The target is a murein transglycosylase from Sphingomonadaceae, or possibly one domain of it.

Target sequence: MGQCIRQAAAGRTWLERTLWGLRDQEAGWIGAEVLNTNGSYDLGPLQINSSWVPKLAALTGRSARDVRFWLINDPCFNVQAARWIFLSGLSVTGDYWKAIGVYHSPTGWRQRRYVTSVVDHLQRRFGAAMFDK

Starting binder: MSKREIVKELEKKIEKKAESFSPSVQLSIAQKFEEIDKFLAKSSSDEDYDEVIDKLEKMLDFLDNYDGSDKDVQAEASKIFAKYADDFKKK

Here is the predicted structure of the unmutated complex.
């Protein structure tokens, strides 16, 4: 996981720390397929929802079947996909904490709860250092 | 070909060469091309297109001479395309 997160962040400390916070909050594992009440699945270490599979397939030019398999079984692909999802939300919202919230849910109260939990994870790992350059 | 079409053809060539790399590297490259496309959508100057074309050609040259690991590919792509990365500050 750590090597995959460093590779996805590509030298940007704020992004590396963000991915650790998301990973800790999601608490998934390699091989995870967790069924949701709406019939979708949360996949792999960062619990990426299967609804993202068509968009990732379009982005990469790879089949939906291969993308789904890699989200479940390839930890570096899973982390790289989480990076793309987060940065896409950041581009749309223009706000770091809103992007954290929308990574999880479109629903405002779920977003706020999720952000609180991610803040806790970041503080436990990085403390005051998360505010360093 | 228009400069927009030249950019797309260069992106295709790079993605074709990258097919042998890990899925995560392929996704990383695709993300960088999405960032470039957003940059060009906000700018229409010939100079911006010429700059992007130059950087895409540098990436192709790197891949043509490359025989190392997937990690080197991702690092070089990040270096070449650094200008187009979203560098959003927290708060």
């Amino acid at each position: 996981m750590g090597q995959c997160i460093r590779q996805a962040a590509a030298g940007r400390t704020w992004l590396e720390r963000t991915l650790w916070g998301l990973r800790d909050q999601e608490a998934g594992w390699i091989g995870a397929e967790v069924l949701n009440t709406n019939g979708s699945y949360d996949l792999g270490p960062l619990q990426i929802n299967s609804s993202w599979v068509p968009k990732l397939a379009a982005l990469t030019g790879r089949s939906a079947r291969d993308v789904r398999f890699w989200l479940i079984n390839d930890p570096c692909f899973n982390v790289q996909a989480a990076r793309w999802i987060f940065l896409s939300g950041l581009s749309v919202t223009g706000d770091y904490w809103k992007a954290i919230g929308v990574y999880h849910s479109p629903t405002g109260w779920r977003q706020r709860r999720y952000v609180t939990s991610v803040v806790d994870h970041l503080q436990r790992r990085f403390g005051a250092a998360m505010f360093d350059k | 070909m228009s400069k927009r079409e030249i950019v797309k053809e260069l992106e295709k060539k790079i993605e074709k060469k990258a097919e042998s790399f890990s899925p995560s590297v392929q996704l990383s490259i695709a993300q960088k091309f999405e960032e470039i496309d957003k940059f060009l959508a906000k700018s229409s100057s010939d100079e911006d297109y010429d700059e992007v074309i130059d950087k895409l050609e540098k990436m192709l040259d790197f891949l043509d001479n490359y025989d190392g690991s997937d990690k080197d590919v991702q690092a070089e792509a990040s270096k070449i395309f650094a200008k187009y990365a979203d560098d959003f500050k927290k708060k």

All structures and binding changes here come from a computational model assessing predicted interfaces, and none was measured.

## Step 1: L27A/E34D/E35S

L27A/E34D/E35S was predicted to diminish binding severely, and the starting design remained the parent sequence. All three positions lay on binder helix 2. Leu27 had nestled among the target's Leu56, Leu59, Thr60, Phe77, Gln80 and Ala81, Glu34 had hydrogen-bonded to target Trp84, and Glu35 had only grazed the surface. The variant could not be placed reliably. Shrinking leucine in that largely hydrophobic pocket was a likely cause, though the shorter Asp34 may also have contributed.

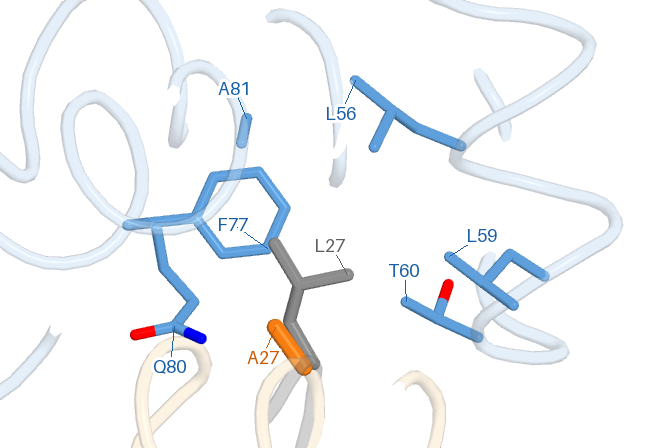
L27A overlaid on the earlier pose, with the old side chain gray, the new one orange and target Leu56, Leu59, Thr60, Phe77, Gln80 and Ala81 blue. Each close-up shows one of several predicted models, with close polar atoms joined by dashes; only those that persist from model to model count as bonds in the text.

## Step 2: A30I/D87S/F88Y

Predicted affinity fell with A30I/D87S/F88Y, so the parent sequence stood. Ile30 touched target Thr60 as well as Leu59, but the binder's Leu27 lost both, along with Leu56, suggesting that the bulkier neighbor crowded it. In the binder's tail, Tyr88 kept the phenylalanine's contact with target Leu90 but traded Gly94, Asp95 and Tyr96 for Leu87 and Ser91. Ser87 made no lasting contact. New tail contacts with target Arg12 and Trp14 apparently did not compensate.

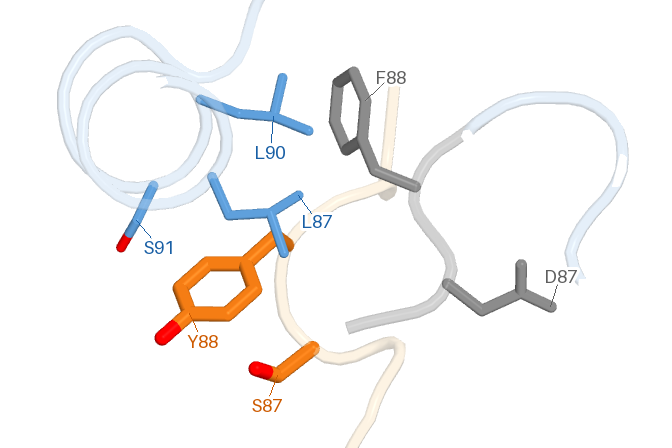
F88Y and D87S near target Leu87, Leu90 and Ser91, with the old binder overlaid on the new pose.

## Step 3: K38L

K38L was expected to hurt and was dropped. Lys38, on binder helix 2, had no persistent contact with the target, yet the leucine variant's placement became uncertain. The contacts did not explain this result.

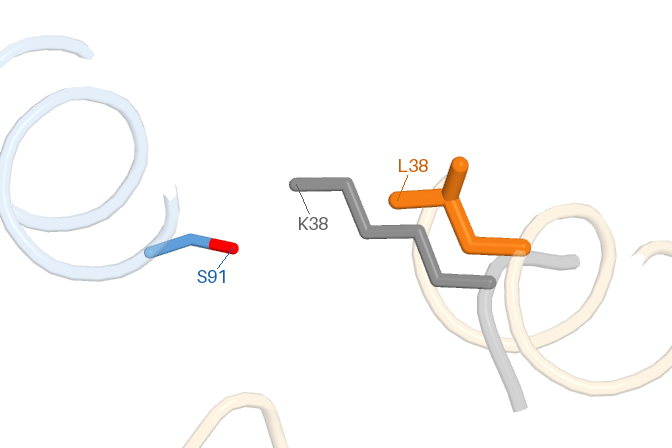
K38L beside target Ser91.

## Step 4: P23I/K71R

P23I/K71R was predicted to destabilize the complex greatly and was discarded. Pro23, at the start of binder helix 2, had rested against target Trp70 and Phe77, while Lys71 on helix 4 had touched target Gln7. No dependable pose remained. Proline suits a helix's first turn and fits well against aromatic rings, so replacing it was plausibly the larger problem, although this pair could not establish that.

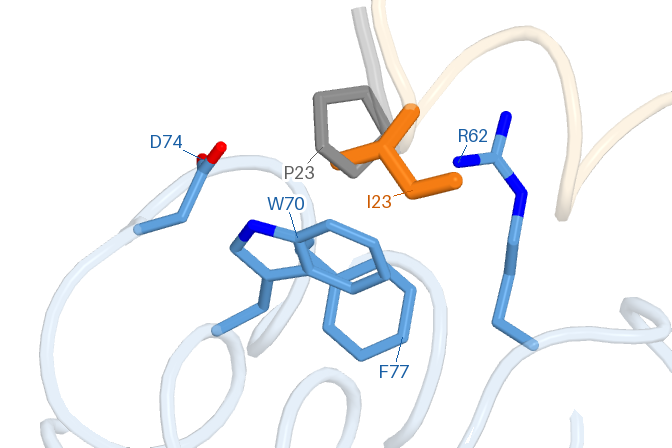
P23I with target Arg62, Trp70, Asp74 and Phe77.

## Step 5: L27V/S78L

With L27V/S78L, predicted affinity fell steeply, and neither mutation was kept. The binder's Ser78, on helix 4, had merely brushed target Ala10, whereas Leu27 had filled the pocket between target Leu56 and Phe77. The new arrangement was uncertain. Valine is hydrophobic but shorter and less suited to helices, so it may have underfilled the pocket. Added bulk at position 78 could also have interfered.

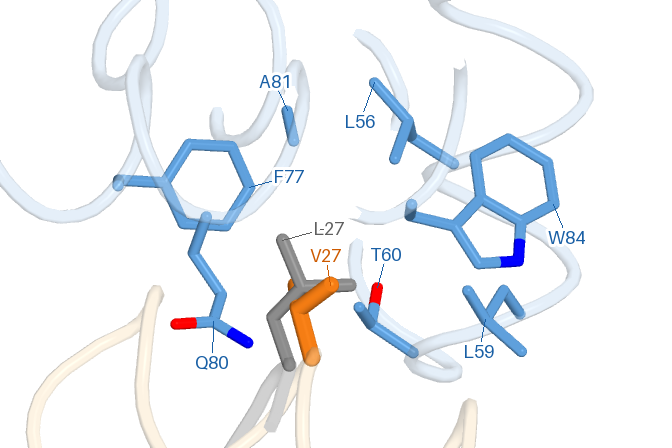
L27V overlaid on the earlier pose, among target Leu56, Leu59, Thr60, Phe77, Gln80, Ala81 and Trp84.

## Step 6: K89Y

K89Y was predicted to boost binding, and this variant became the parent sequence. Lys89, in the binder's tail, had found no steady partner. Tyrosine lay against target Trp14 and Tyr96, where its broad ring probably covered aromatic surface that the flexible, charged lysine had left unused. The gain came despite binder Lys71 losing its packing against target Gln7.

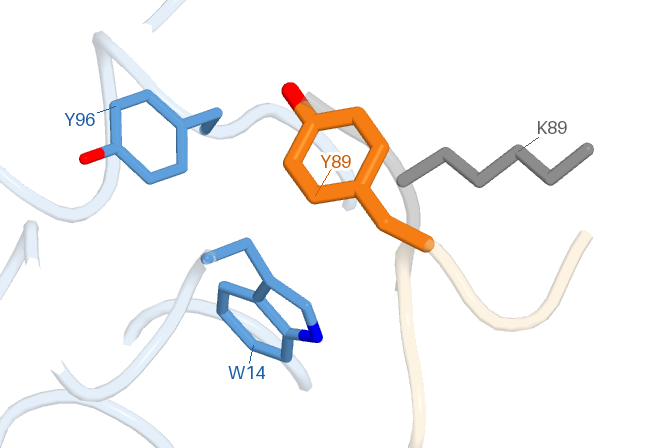
K89Y with target Trp14 and Tyr96.

## Step 7: P23M

On its own, P23M was expected to hurt badly, and proline was retained. The binder's Pro23 had met target Trp70 and Phe77, and with methionine no trustworthy pose emerged. Since methionine is also nonpolar, the site appeared to depend on proline's compact shape or its restraint of the backbone.

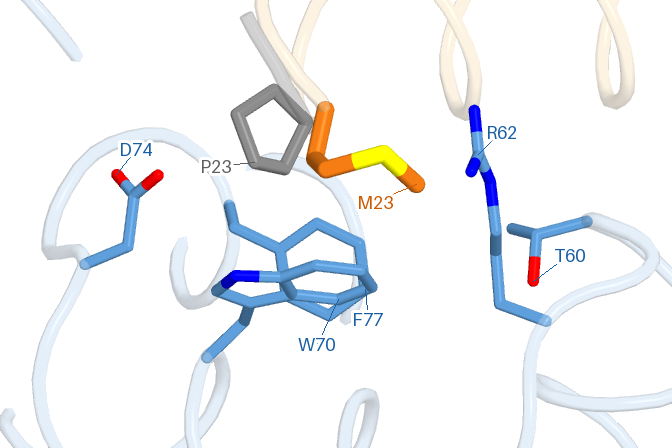
P23M with target Thr60, Arg62, Trp70, Asp74 and Phe77.

## Step 8: E34Q

E34Q left predicted affinity essentially unchanged and was not adopted. The binder's Glu34 had packed against target Leu59 and Trp84 and hydrogen-bonded to the latter. Gln34 lost the packing but kept the bond. Both side chains offer an acceptor oxygen at a similar reach, which suggested that the negative charge was dispensable here.

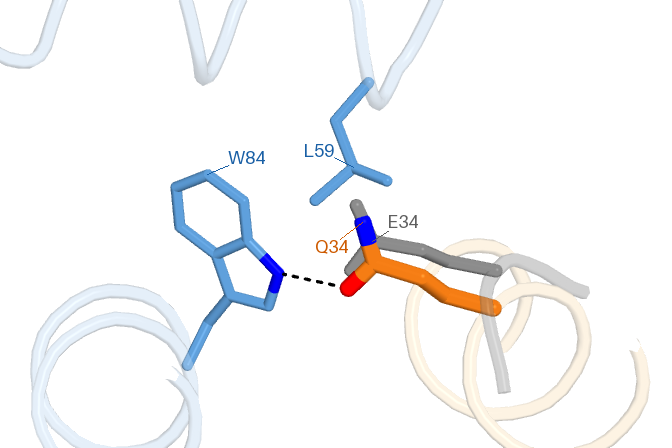
E34Q with target Leu59 and Trp84.

## Step 9: Q26Y

Q26Y was predicted to diminish binding sharply, leaving the parent sequence as it was. Gln26, on binder helix 2, had hydrogen-bonded to Arg62 in a target loop. The tyrosine variant had no convincing placement. Its large, rigid ring probably could not reproduce the bond made by glutamine's flexible amide, and may have been hard to accommodate.

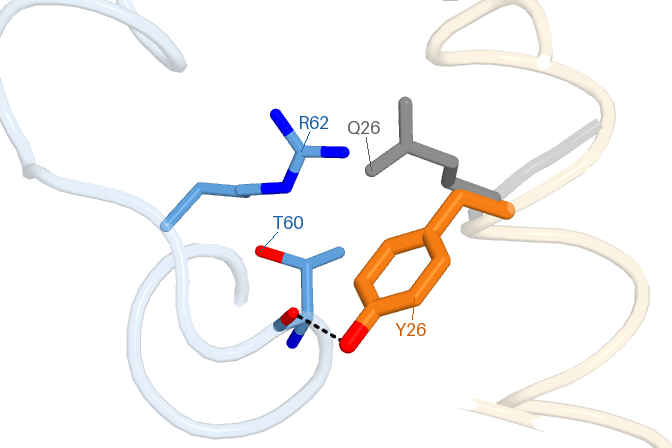
Q26Y with target Thr60 and Arg62.

## Step 10: P23W/K71Q/Q74L

A large fall in predicted affinity followed P23W/K71Q/Q74L, which was set aside. Tryptophan replaced the binder's compact proline beside target Trp70 and Phe77. On binder helix 4, leucine could not supply the side-chain hydrogen bonds that Gln74 had made to target Gln80 and the backbone of Gln7, while Lys71 had been only marginally involved. The pose was unresolved, and either the proline or the glutamine loss could have been responsible.

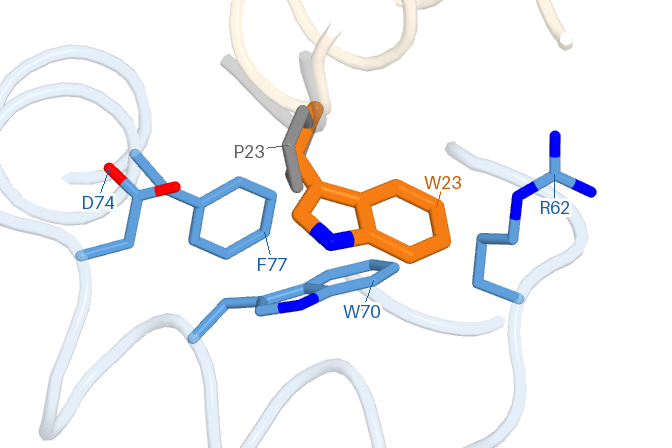
P23W overlaid on the earlier pose, near target Arg62, Trp70, Asp74 and Phe77.

## Step 11: A18S/S20K

A18S/S20K was predicted to destabilize the complex and was not kept. Neither binder position, on helix 1 and in the following loop, touched the target consistently before or after. The contacts offered no explanation, though serine's weaker preference for helices might have mattered at position 18.

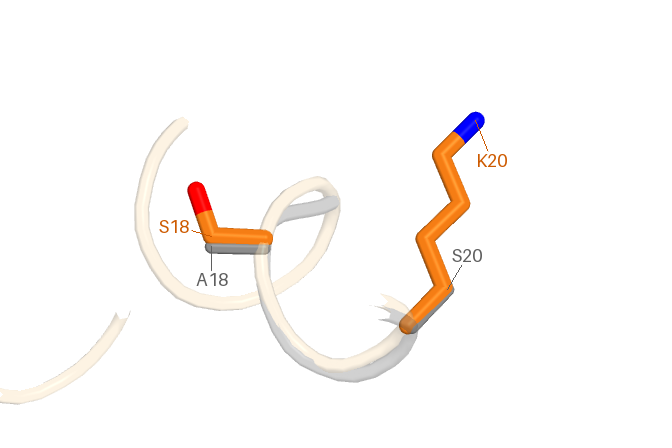
A18S and S20K, with no target residue close enough to be drawn.

## Step 12: A30G/S44P

A30G/S44P was expected to hurt, so the parent sequence carried on. Gly30 retained little of alanine's contact with target Leu59, and binder position 44, in a loop, stayed clear of the interface. The binder shifted: its Glu15 backbone and Glu19 engaged target Arg62, and its Glu34 formed a salt bridge with target Lys55. Meanwhile, binder Ser24 left target Phe77, and binder Ser28 and Gln74 lost their contacts with target Gln80. The exchange looked unfavorable, but could not be assigned to either mutation alone.

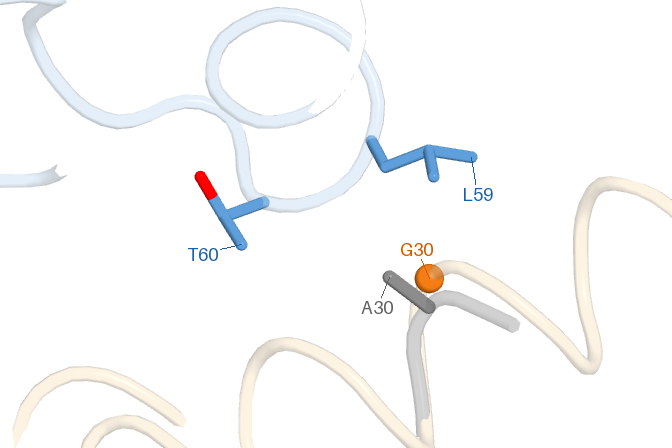
A30G with target Leu59 and Thr60.

## Step 13: Y89A

Predicted affinity dropped with Y89A, and tyrosine stayed. The binder's Tyr89 had packed against target Trp14 and Tyr96, whereas alanine scarcely reached Trp14. Together with step 6, this suggested that the benefit came from the ring itself, beyond simply removing lysine's charge.

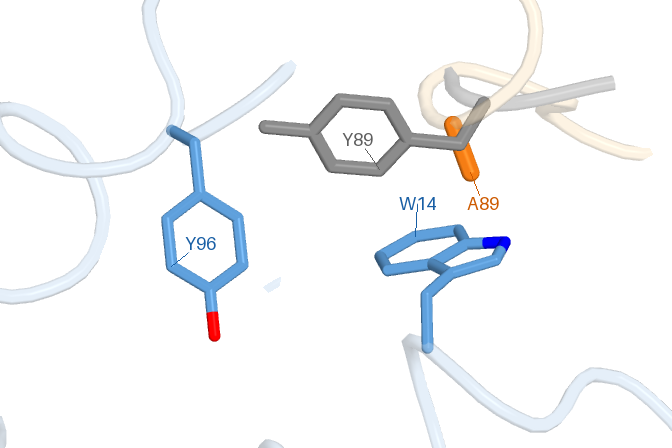
Y89A with target Trp14 and Tyr96.

## Step 14: Q31F/E34M/D86E

Q31F/E34M/D86E was predicted to destabilize the complex severely and was rejected. The binder's Gln31 had hydrogen-bonded to target Arg83 and leaned on Trp84, its Glu34 had bonded to Trp84, and its Asp86 had bonded through the backbone to target Arg12. No reliable pose was found. Phenylalanine's bulk or methionine's lack of an acceptor oxygen may have disrupted the fit around Trp84. A backbone bond, in principle, could have survived D86E.

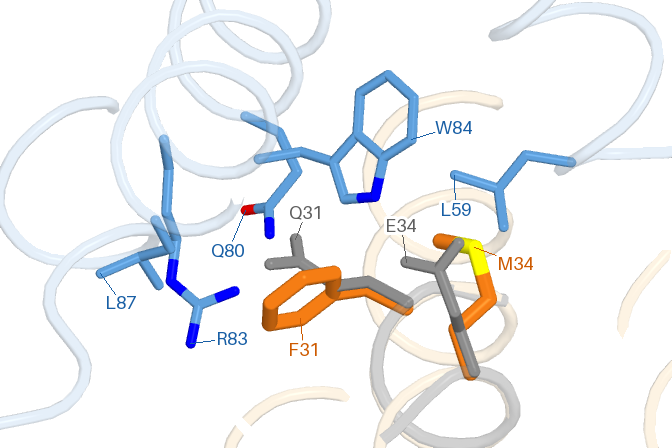
Q31F and E34M overlaid on the earlier pose, near target Leu59, Gln80, Arg83, Trp84 and Leu87.

## Step 15: S28A/K91R

S28A/K91R was expected neither to help nor to hurt appreciably, and the parent sequence was retained. On binder helix 2, Ala28 packed against target Gln80 as serine had, suggesting that the hydroxyl was unnecessary. The binder's terminal residue 91 had no regular partner as either lysine or arginine. Binder Lys71 regained contact with target Gln7, without evident benefit.

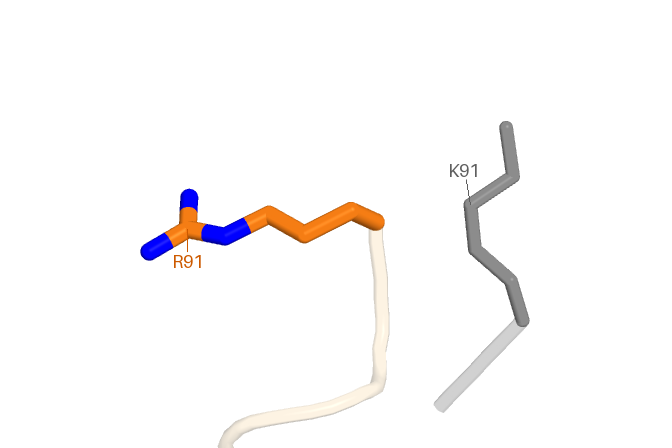
K91R with the old binder overlaid on the new pose and no target residue close enough to be drawn.

## Step 16: P23G/D87E/Y89F

Predicted affinity plunged with P23G/D87E/Y89F, and none of the mutations was carried forward. The binder could no longer be positioned with confidence. Glycine removed the proline ring that had met target Trp70 and Phe77, the likeliest cause given step 7. The tail mutations were milder: binder Asp87 had lacked a steady contact, and Phe89 still offered a ring for target Trp14 and Tyr96. Their separate effects remained unknown.

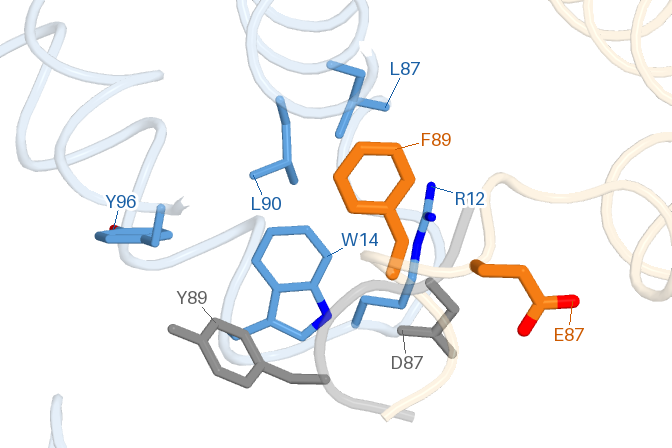
Y89F and D87E overlaid on the earlier pose, near target Arg12, Trp14, Leu87, Leu90 and Tyr96.

## Step 17: E15L/Q31T/K91R

E15L/Q31T/K91R was predicted to stabilize the complex, and all three mutations joined K89Y in the parent sequence. Leu15, on binder helix 1, lightly touched target Leu59 and Thr60, where glutamate had made no lasting contact. Thr31 kept glutamine's packing against target Trp84 but gave up the hydrogen bond to Arg83, and Arg91 just reached target Arg12.

Elsewhere, binder Ala30 gained target Thr60, while binder Ser24 and Ser28 loosened from target Phe77 and Gln80. The binder's Lys32 also no longer sat close to target Arg83, which may have eased repulsion. K91R had been part of a neutral pair in step 15, making the other two mutations likelier contributors, though neither was isolated.

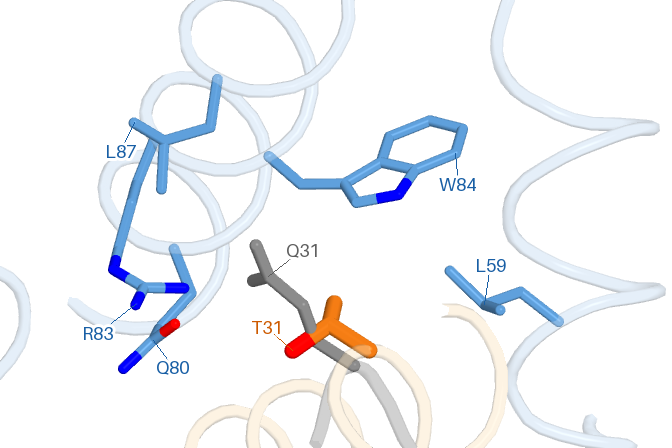
Q31T with target Leu59, Gln80, Arg83, Trp84 and Leu87.

## Step 18: Q26M/L27A/S28Y

Q26M/L27A/S28Y was expected to hurt greatly, and the parent sequence was unchanged. No credible pose survived this change to adjacent residues of binder helix 2. Methionine removed the amide that had bonded to target Arg62, alanine withdrew from the pocket around target Leu56 and Phe77, and tyrosine added bulk where serine had skimmed target Gln80. Any of these could have contributed.

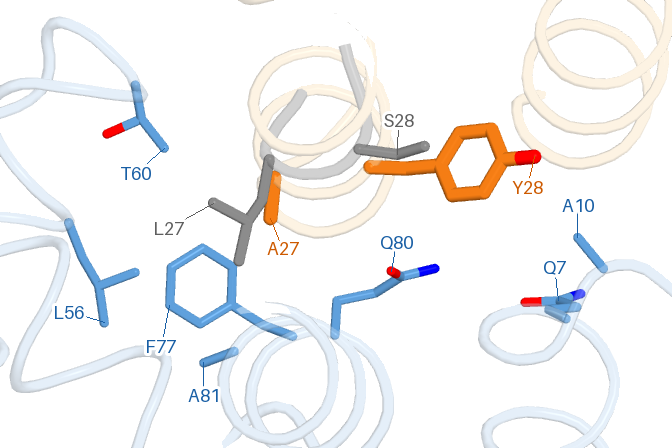
L27A and S28Y with target Gln7, Ala10, Leu56, Thr60, Phe77, Gln80 and Ala81.

## Step 19: A30G/S78D

Predicted affinity rose with A30G/S78D, and both mutations were kept. Gly30 gave up alanine's packing against target Leu59 and Thr60, retaining only a faint touch on Leu59. Asp78 brushed target Ala10, where serine had no steady contact, and the backbone of binder Leu15 gained a hydrogen bond to target Arg62.

A bond from that same backbone position had appeared with A30G in step 12, so removing the methyl group may have let helix 1 approach the target. That step had the opposite outcome, however, with a different accompanying mutation and parent sequence, so glycine alone could not be credited.

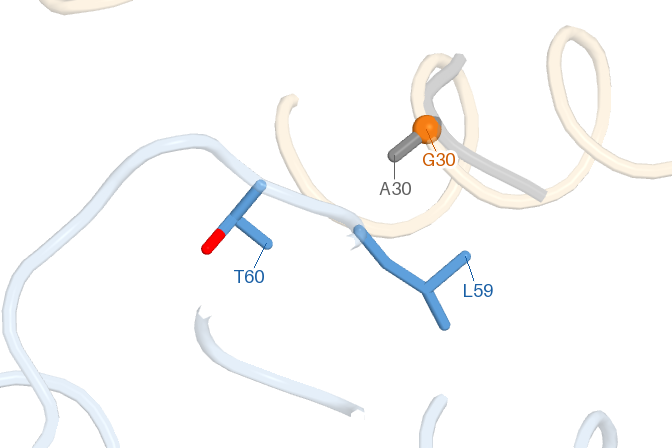
A30G with target Leu59 and Thr60.

## The final design

The best design carried E15L/A30G/Q31T/S78D/K89Y/K91R. Its predicted affinity was far above that of the starting binder, and its interface was modelled with confidence.

Final binder: MSKREIVKELEKKILKKAESFSPSVQLSIGTKFEEIDKFLAKSSSDEDYDEVIDKLEKMLDFLDNYDGSDKDVQAEADKIFAKYADDFYKR

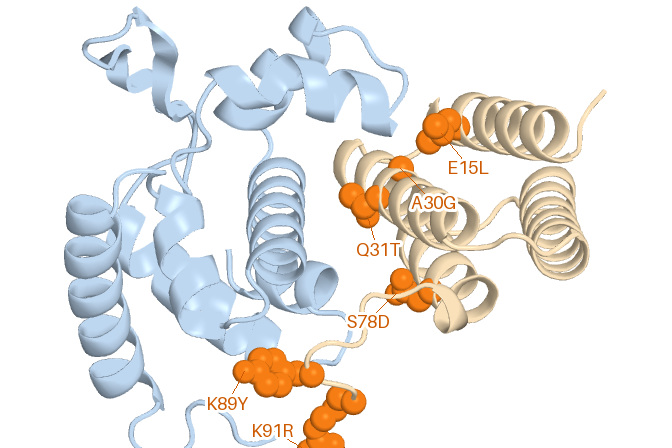
The whole final complex, with the target pale blue, the binder pale orange and side chains that differ from the start shown as orange spheres.

## What the target wants

The predictions favored an interface built on binder helix 2, with Pro23 against target Trp70 and Phe77, an amide on Gln26 for target Arg62, and Leu27 in the pocket lined by target Leu56, Leu59, Thr60, Phe77, Gln80 and Ala81. Every variant that altered one of these positions was predicted to be far worse, although only positions 23 and 26 were changed alone.

Around target Trp84, the predictions favored a modest side chain such as threonine at binder position 31 and a hydrogen-bond acceptor at 34. Glutamine served there too, though the final Glu34 also paired with target Lys55. In the tail, an aromatic ring at 89 against target Trp14 was the one gain traced to a single mutation. Supporting contacts came from binder Phe88 on target Leu90 and Gly94, binder Gln74 on the backbone of target Gln7, and binder Leu15 and Glu19 around target Arg62.

The predictions argued against replacing Pro23 or Gln26 and, less directly, against shortening Leu27, adding bulk at 30 or 31, or making 34 or 74 nonpolar. Binder positions without steady contacts also called for caution, since K38L and A18S/S20K were both expected to hurt.